# Substitutions in a minibinder against a Ferroplasma protein

The target is the four-carbon acid sugar kinase nucleotide binding domain-containing protein from Ferroplasma.

Target sequence: MNNMAIIIGSCTDITYRQVNYIRNNLISPVNSSTGHFNIQLFDLTGNNFAVITKKDFILSLKEYSVLVLSGGETAYTVLDNADFGYLESGPHILPLISTGIIYGGILDGKKYIIKGGSIGDESIYKKIIEYADINMR

Starting binder: MLKKYIFRIPKGKKLSIILYENKAIIIIEDVKGRKRLFGIFSHEDVKDLSAEEIKKLLNDFYDAEVELLEVQ

Every structure and binding effect here is a computer prediction, not a measurement.

## The binder's first helix

The first trial changes Tyr62 to Phe, and predicted binding improves. Either ring rests against the target's Gly72 and Glu73, so the contacts don't explain the gain, though the hydroxyl seems dispensable. Phe62 is kept.

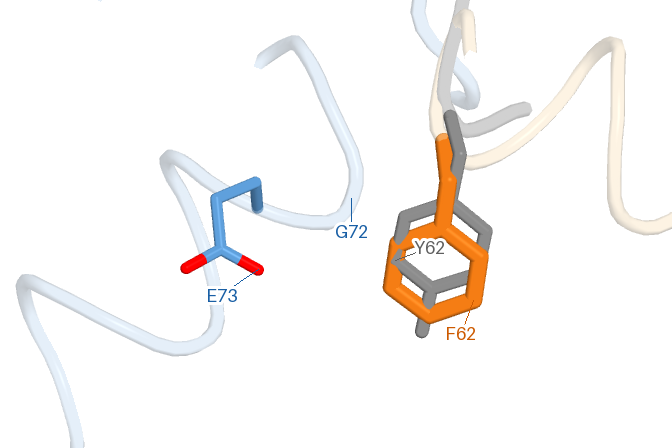
Tyr62 to Phe beside target Gly72 and Glu73, with the old side chain gray, the new one orange and target residues blue. Dashes in these pictures mark polar contacts in a single prediction; a bond that most other predictions lack is treated as absent in the text.

In silico, Asp60 to Tyr should lower affinity sharply. This helix residue's backbone hydrogen bond moves from target Ser118 to Gly117, and the ring lies against Ser118 and Ile119. Farther away, binder Arg34 loses its salt bridge to target Asp83, suggesting that accommodating the ring disturbs the wider fit. Asp60 stays.

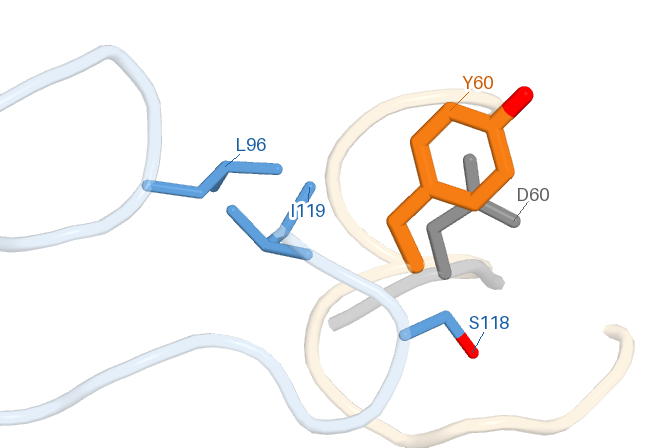
Asp60 to Tyr with target Leu96, Ser118 and Ile119.

## The fourth strand and the following loop

Carrying Phe38 to Trp, the binder is predicted to bind more weakly than the best design so far. The loop's Phe nestles among target Tyr76, Leu79, Phe84 and Leu87. The larger indole reaches Ala75 and Ile114 but gives up Leu79 and Phe84, probably a poorer fit to this hydrophobic patch. Phe38 stays.

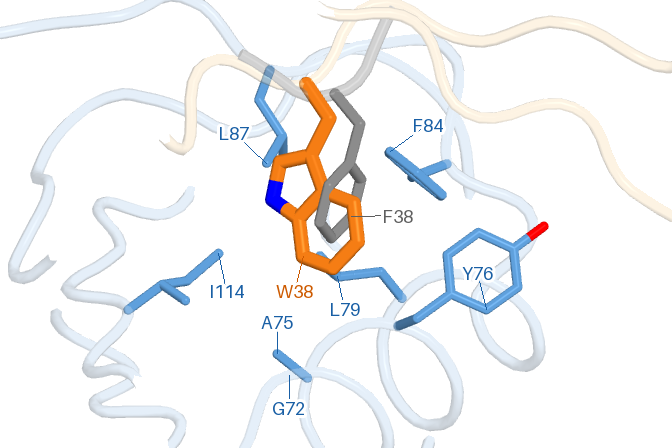
Phe38 to Trp among target Ala75, Tyr76, Leu79, Phe84, Leu87 and Ile114.

Next comes Ser42 to Glu; binding holds steady, per the model. Ser touches target His92, whereas Glu finds no lasting partner, so this loop contact seems to matter little. The substitution is not kept.

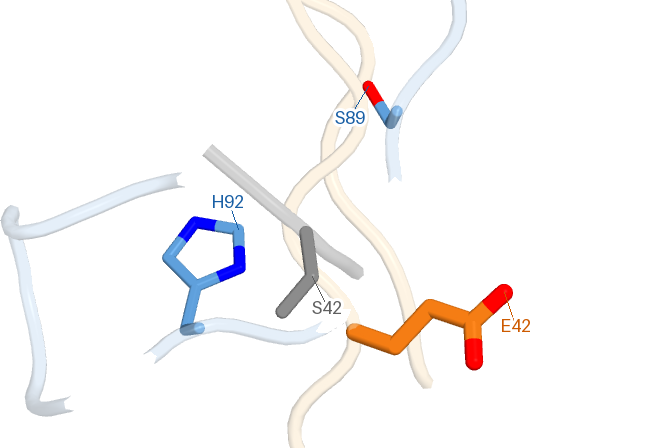
Ser42 to Glu near target Ser89 and His92.

Leu37 to Lys likely favors complex formation. This strand position keeps its backbone hydrogen bond to target Leu87, and the long side chain now lies along Tyr86. Binder Asp45 also gains contact with target Leu96. The positive charge may help too, since later models pair it with target Glu88. Lys37 is carried forward.

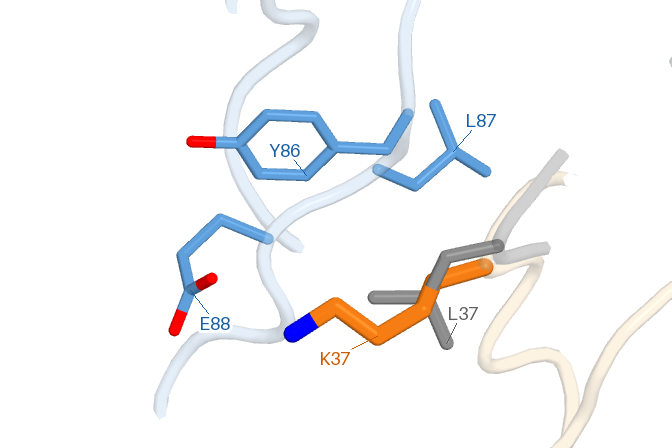
Leu37 to Lys with target Tyr86, Leu87 and Glu88.

Combining Arg36 to Glu, Phe41 to Tyr, Asp45 to Ser and Asp60 to His appears to compromise predicted binding severely. No reliable bound arrangement emerges, so the new contacts are unknown. Arg36 had formed a salt bridge with target Asp80 and hydrogen bonds with Tyr76 and the Phe84 backbone. Reversing its charge is a plausible culprit, but no substitution is isolated, and all are dropped.

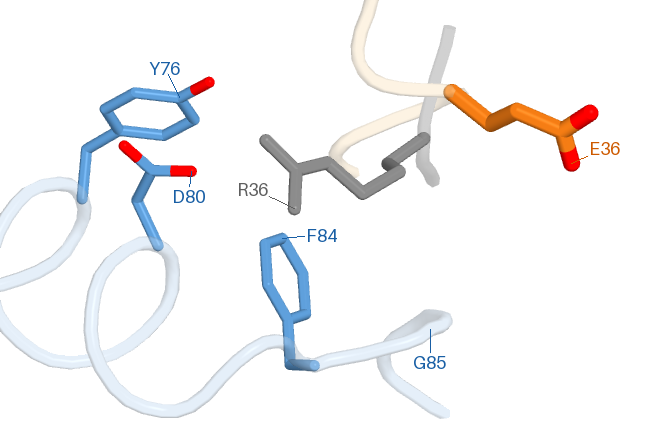
Arg36 to Glu with target Tyr76, Asp80, Phe84 and Gly85.

## The target's Glu73 helix and surrounding loops

For binding, the Lys13 to Arg variant is predicted to be essentially unchanged. From the binder's second strand, either residue pairs with target Glu73 and leans on Tyr76, so either long, positive side chain seems to serve. The design keeps Lys.

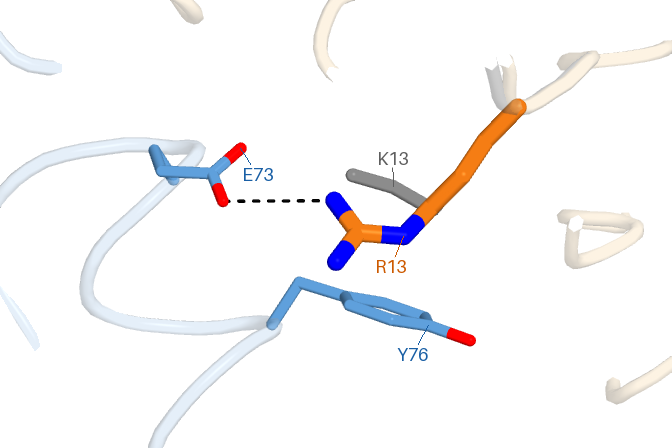
Lys13 to Arg beside target Glu73 and Tyr76.

In silico, Lys11 to Arg, Lys13 to Arg, Gly39 to Pro and Asp45 to Glu together should leave affinity about the same. The salt bridge to target Glu73 passes from binder position 13 to 11. Pro39 touches target Leu87 and Ser89 but lacks glycine's backbone hydrogen bond to Ser98, while Glu45 trades target Leu96 for His92 and Pro95. These exchanges may cancel out, and the set is not adopted.

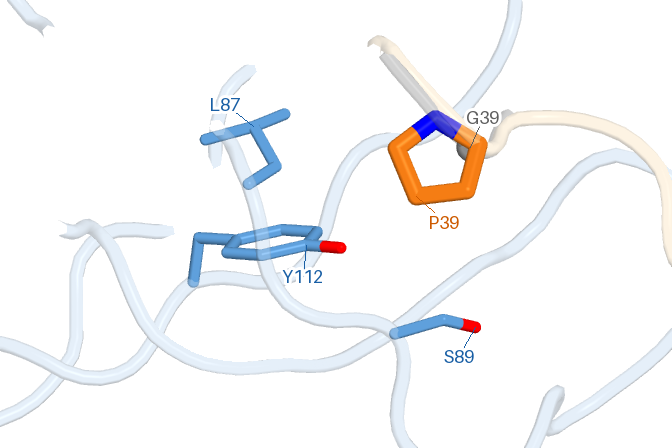
Gly39 to Pro with target Leu87, Ser89 and Tyr112.

With Asp63 to Gly, the modelled interaction is weaker than that of the best design so far. This loop Asp hydrogen-bonds to target Ser10 and Ser118, while Gly holds no steady contact. Binder Asp60 and Phe61 also lose backbone bonds to the target, suggesting that the carboxylate helps seat the neighboring helix. Asp63 stays.

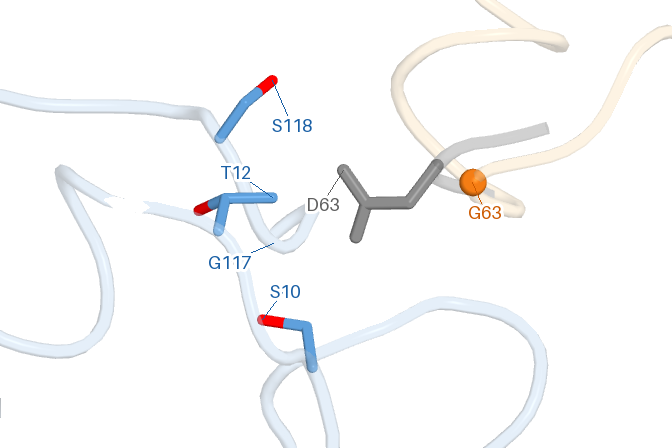
Asp63 to Gly with target Ser10, Thr12, Gly117 and Ser118.

Asp45 to Glu is then tried alone; computed binding holds steady. The longer acid preserves the contacts with target Leu96 and adds a hydrogen bond to His92. That extra bond brings no evident benefit, and Asp45 remains.

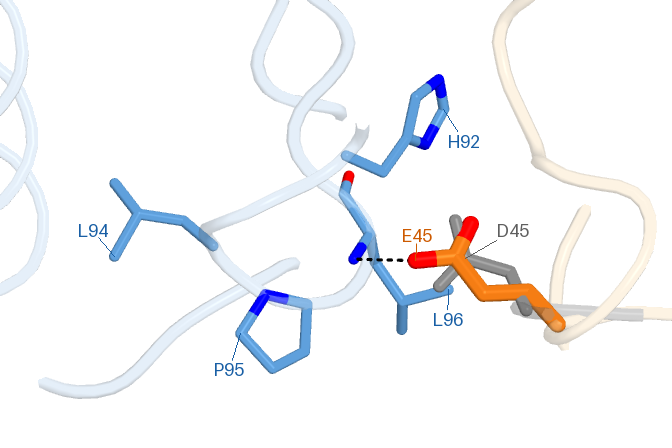
Asp45 to Glu near target His92, Pro95 and Leu96.

Phe38 to His is expected to strongly disfavor complex formation. His hydrogen-bonds to target Tyr76 and still touches Phe84, but loses Leu79 and Leu87. Given the Trp result, this patch seems to prefer a nonpolar ring of phenylalanine's size, which the design retains.

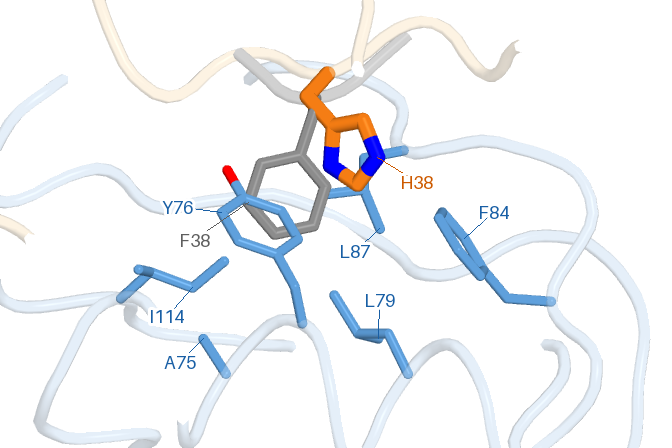
Phe38 to His among target Tyr76, Leu79, Phe84 and Leu87.

In the model, combining Arg34 to Glu, Gly39 to Asp, Asp45 to Glu and Asp63 to Leu appears to compromise binding. Position 34 loses its salt bridge to target Asp83 and its hydrogen bond to the Phe84 backbone. Leu63 touches target Ser10 and Ser118 without aspartate's hydrogen bonds, while positions 39 and 45 keep their contacts. Losses at either 34 or 63 could be responsible, and the set is discarded.

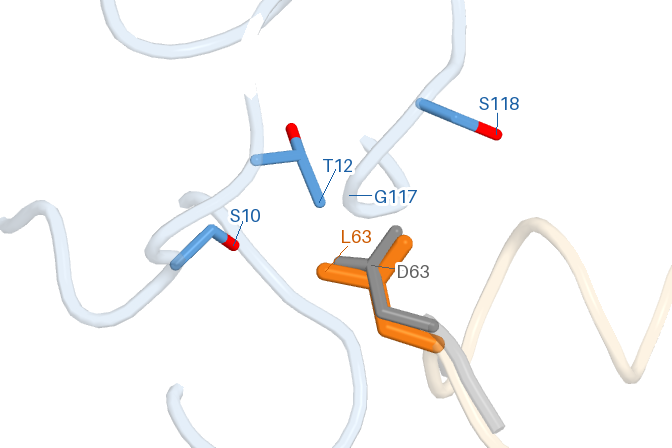
Asp63 to Leu with target Ser10, Thr12, Gly117 and Ser118.

## The binder's central loop and its flanks

The variant with Lys13 to Arg, Gly39 to Pro, Phe41 to Tyr and Phe61 to Gln shows improved predicted binding. Arg13 and Tyr41 keep their predecessors' contacts. Pro39 meets target Leu87 and Ser89, this time preserving the bond to Ser98. In the helix, Gln61 gives up target Ile114, Gly116 and Gly117 but adds hydrogen bonds to the Gly72 and Glu73 backbone, while binder Ile40 takes over the contact with Ile114. No single substitution can be credited, and all are carried forward.

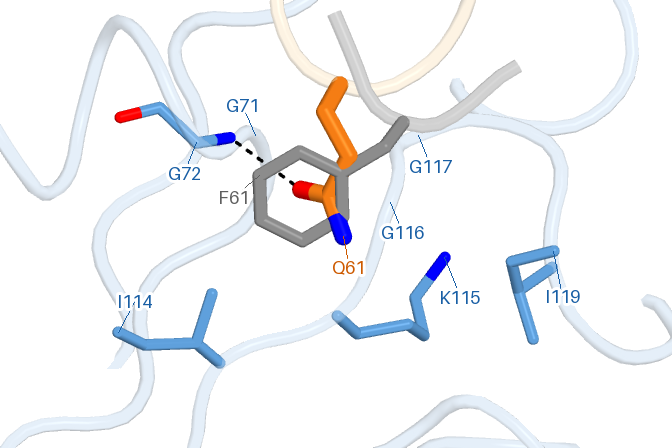
Phe61 to Gln with target Gly72, Ile114, Gly116 and Gly117.

By computation, Pro39 to Ile should lower affinity greatly. Ile abandons proline's contacts to touch target Tyr86 and pair with the Leu87 backbone. The binder shifts, and its Arg34 and Arg36 lose polar contacts. Unlike proline, Ile has a backbone NH and favors strands, which may encourage a different alignment. Pro39 stays.

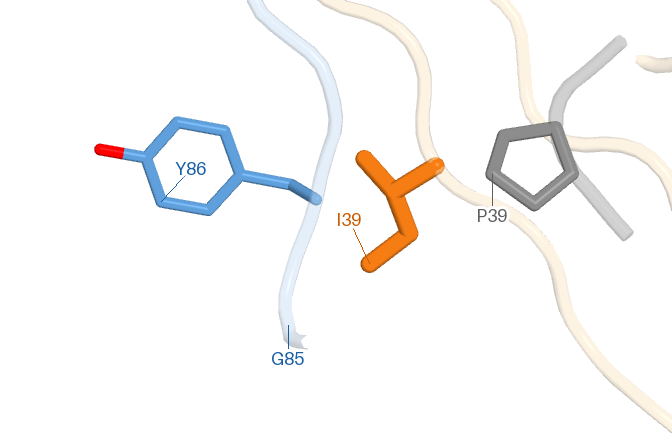
Pro39 to Ile near target Gly85 and Tyr86, with the old binder overlaid on the new pose.

Carrying Arg13 to Ser, the binder forms a weaker predicted interaction than the best design so far. Ser loses the salt bridge to target Glu73 and only grazes Tyr76, and binder Lys11 also parts from Glu73. Since Lys and Arg both serve here, reach and positive charge probably matter. Arg13 stays.

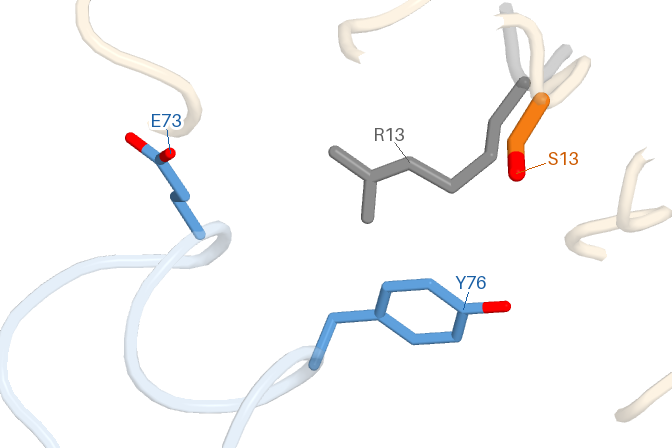
Arg13 to Ser beside target Glu73 and Tyr76.

Ile28 to Phe is tried in the third strand; modelled binding holds steady. Both side chains contact target Tyr76, but with Phe present, binder Arg13 no longer does, so the ring may simply displace a neighbor. Ile28 remains.

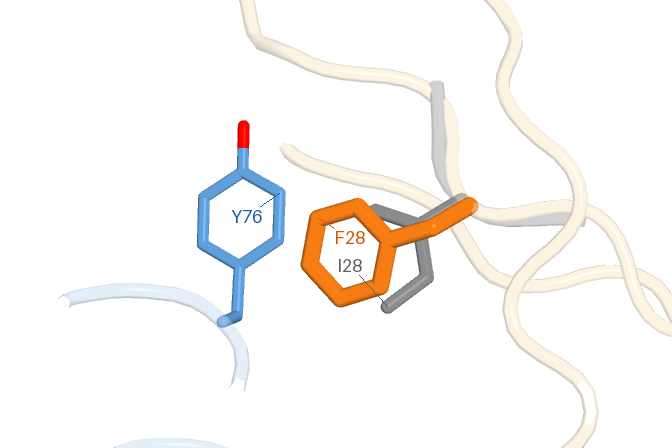
Ile28 to Phe against target Tyr76.

Pro39 to Val likely disfavors complex formation, by a large predicted margin. Like Ile, Val trades proline's contacts for target Tyr86 and the Leu87 backbone, the binder moves, and its Arg34 and Arg36 lose hydrogen bonds. Gly and Asp both preserved the bond to target Ser98 in earlier designs, so beta-branching is a better suspect than the backbone NH alone. Val is rejected.

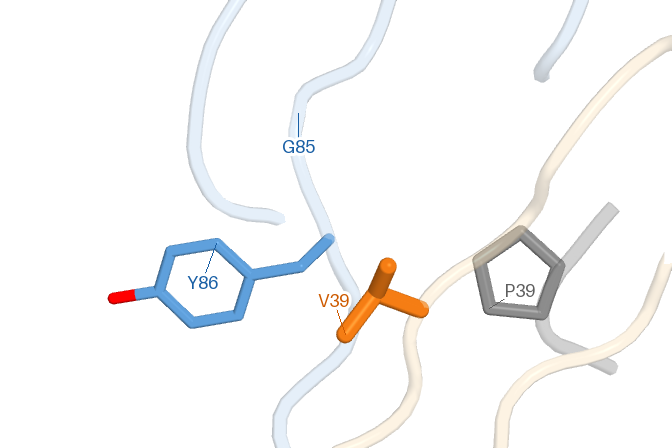
Pro39 to Val near target Gly85 and Tyr86, with the old binder overlaid on the new pose.

Lys37 to Met appears neutral in the predictions. Met keeps the contact with target Tyr86 and the backbone bond to Leu87, but loses the salt bridge to Glu88. This suggests that lysine's advantage over Leu owes more to its long, unbranched shape than to its charge. Lys37 stays.

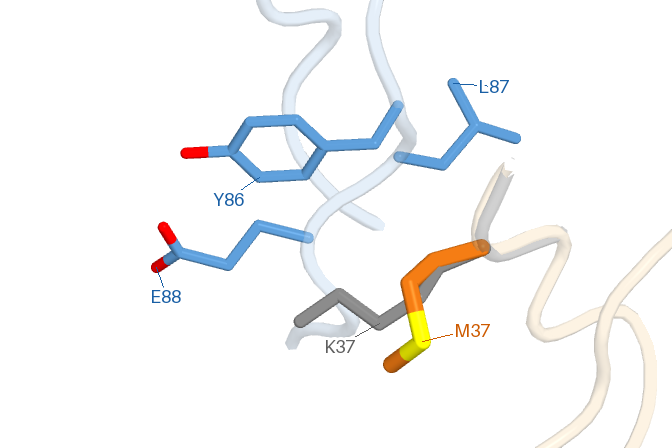
Lys37 to Met with target Tyr86, Leu87 and Glu88.

## The whole interface

The best design overall carries Lys13 to Arg, Leu37 to Lys, Gly39 to Pro, Phe41 to Tyr, Phe61 to Gln and Tyr62 to Phe. It is predicted to bind far better than the starting binder, with a confidently modelled interface.

Final binder: MLKKYIFRIPKGRKLSIILYENKAIIIIEDVKGRKRKFPIYSHEDVKDLSAEEIKKLLNDQFDAEVELLEVQ

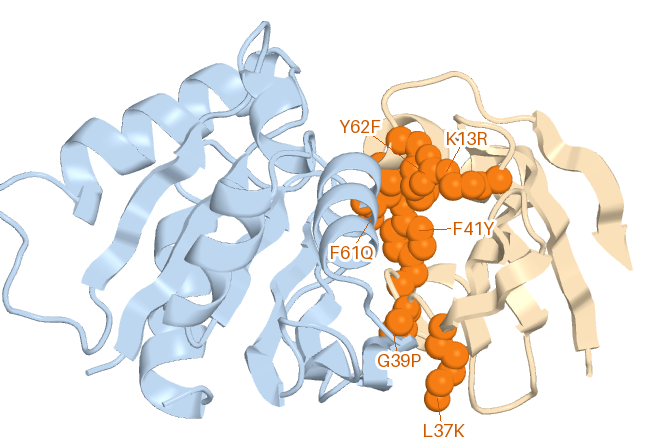
The final complex, with the target pale blue, the binder pale orange and substituted side chains as orange spheres.

The predictions favor Phe at binder position 38, seated against target Tyr76, Phe84 and Leu87. Around it, they favor long positive side chains facing the target's acids: Lys or Arg at 13 for Glu73 and, on less direct evidence, Arg at 34 and 36 for Asp83 and Asp80. Binder position 37 suits a long, unbranched chain, 62 prefers Phe to Tyr, and 63 prefers Asp to Gly. The gain from Pro39, Tyr41 and Gln61 is supported only as a group, alongside Arg13.

Binder positions 28, 42 and 45 tolerate the single substitutions tried. The predictions argue against Trp or His at 38, beta-branched residues at 39, Tyr at 60, Ser at 13 and, tentatively, acids at 34 or 36.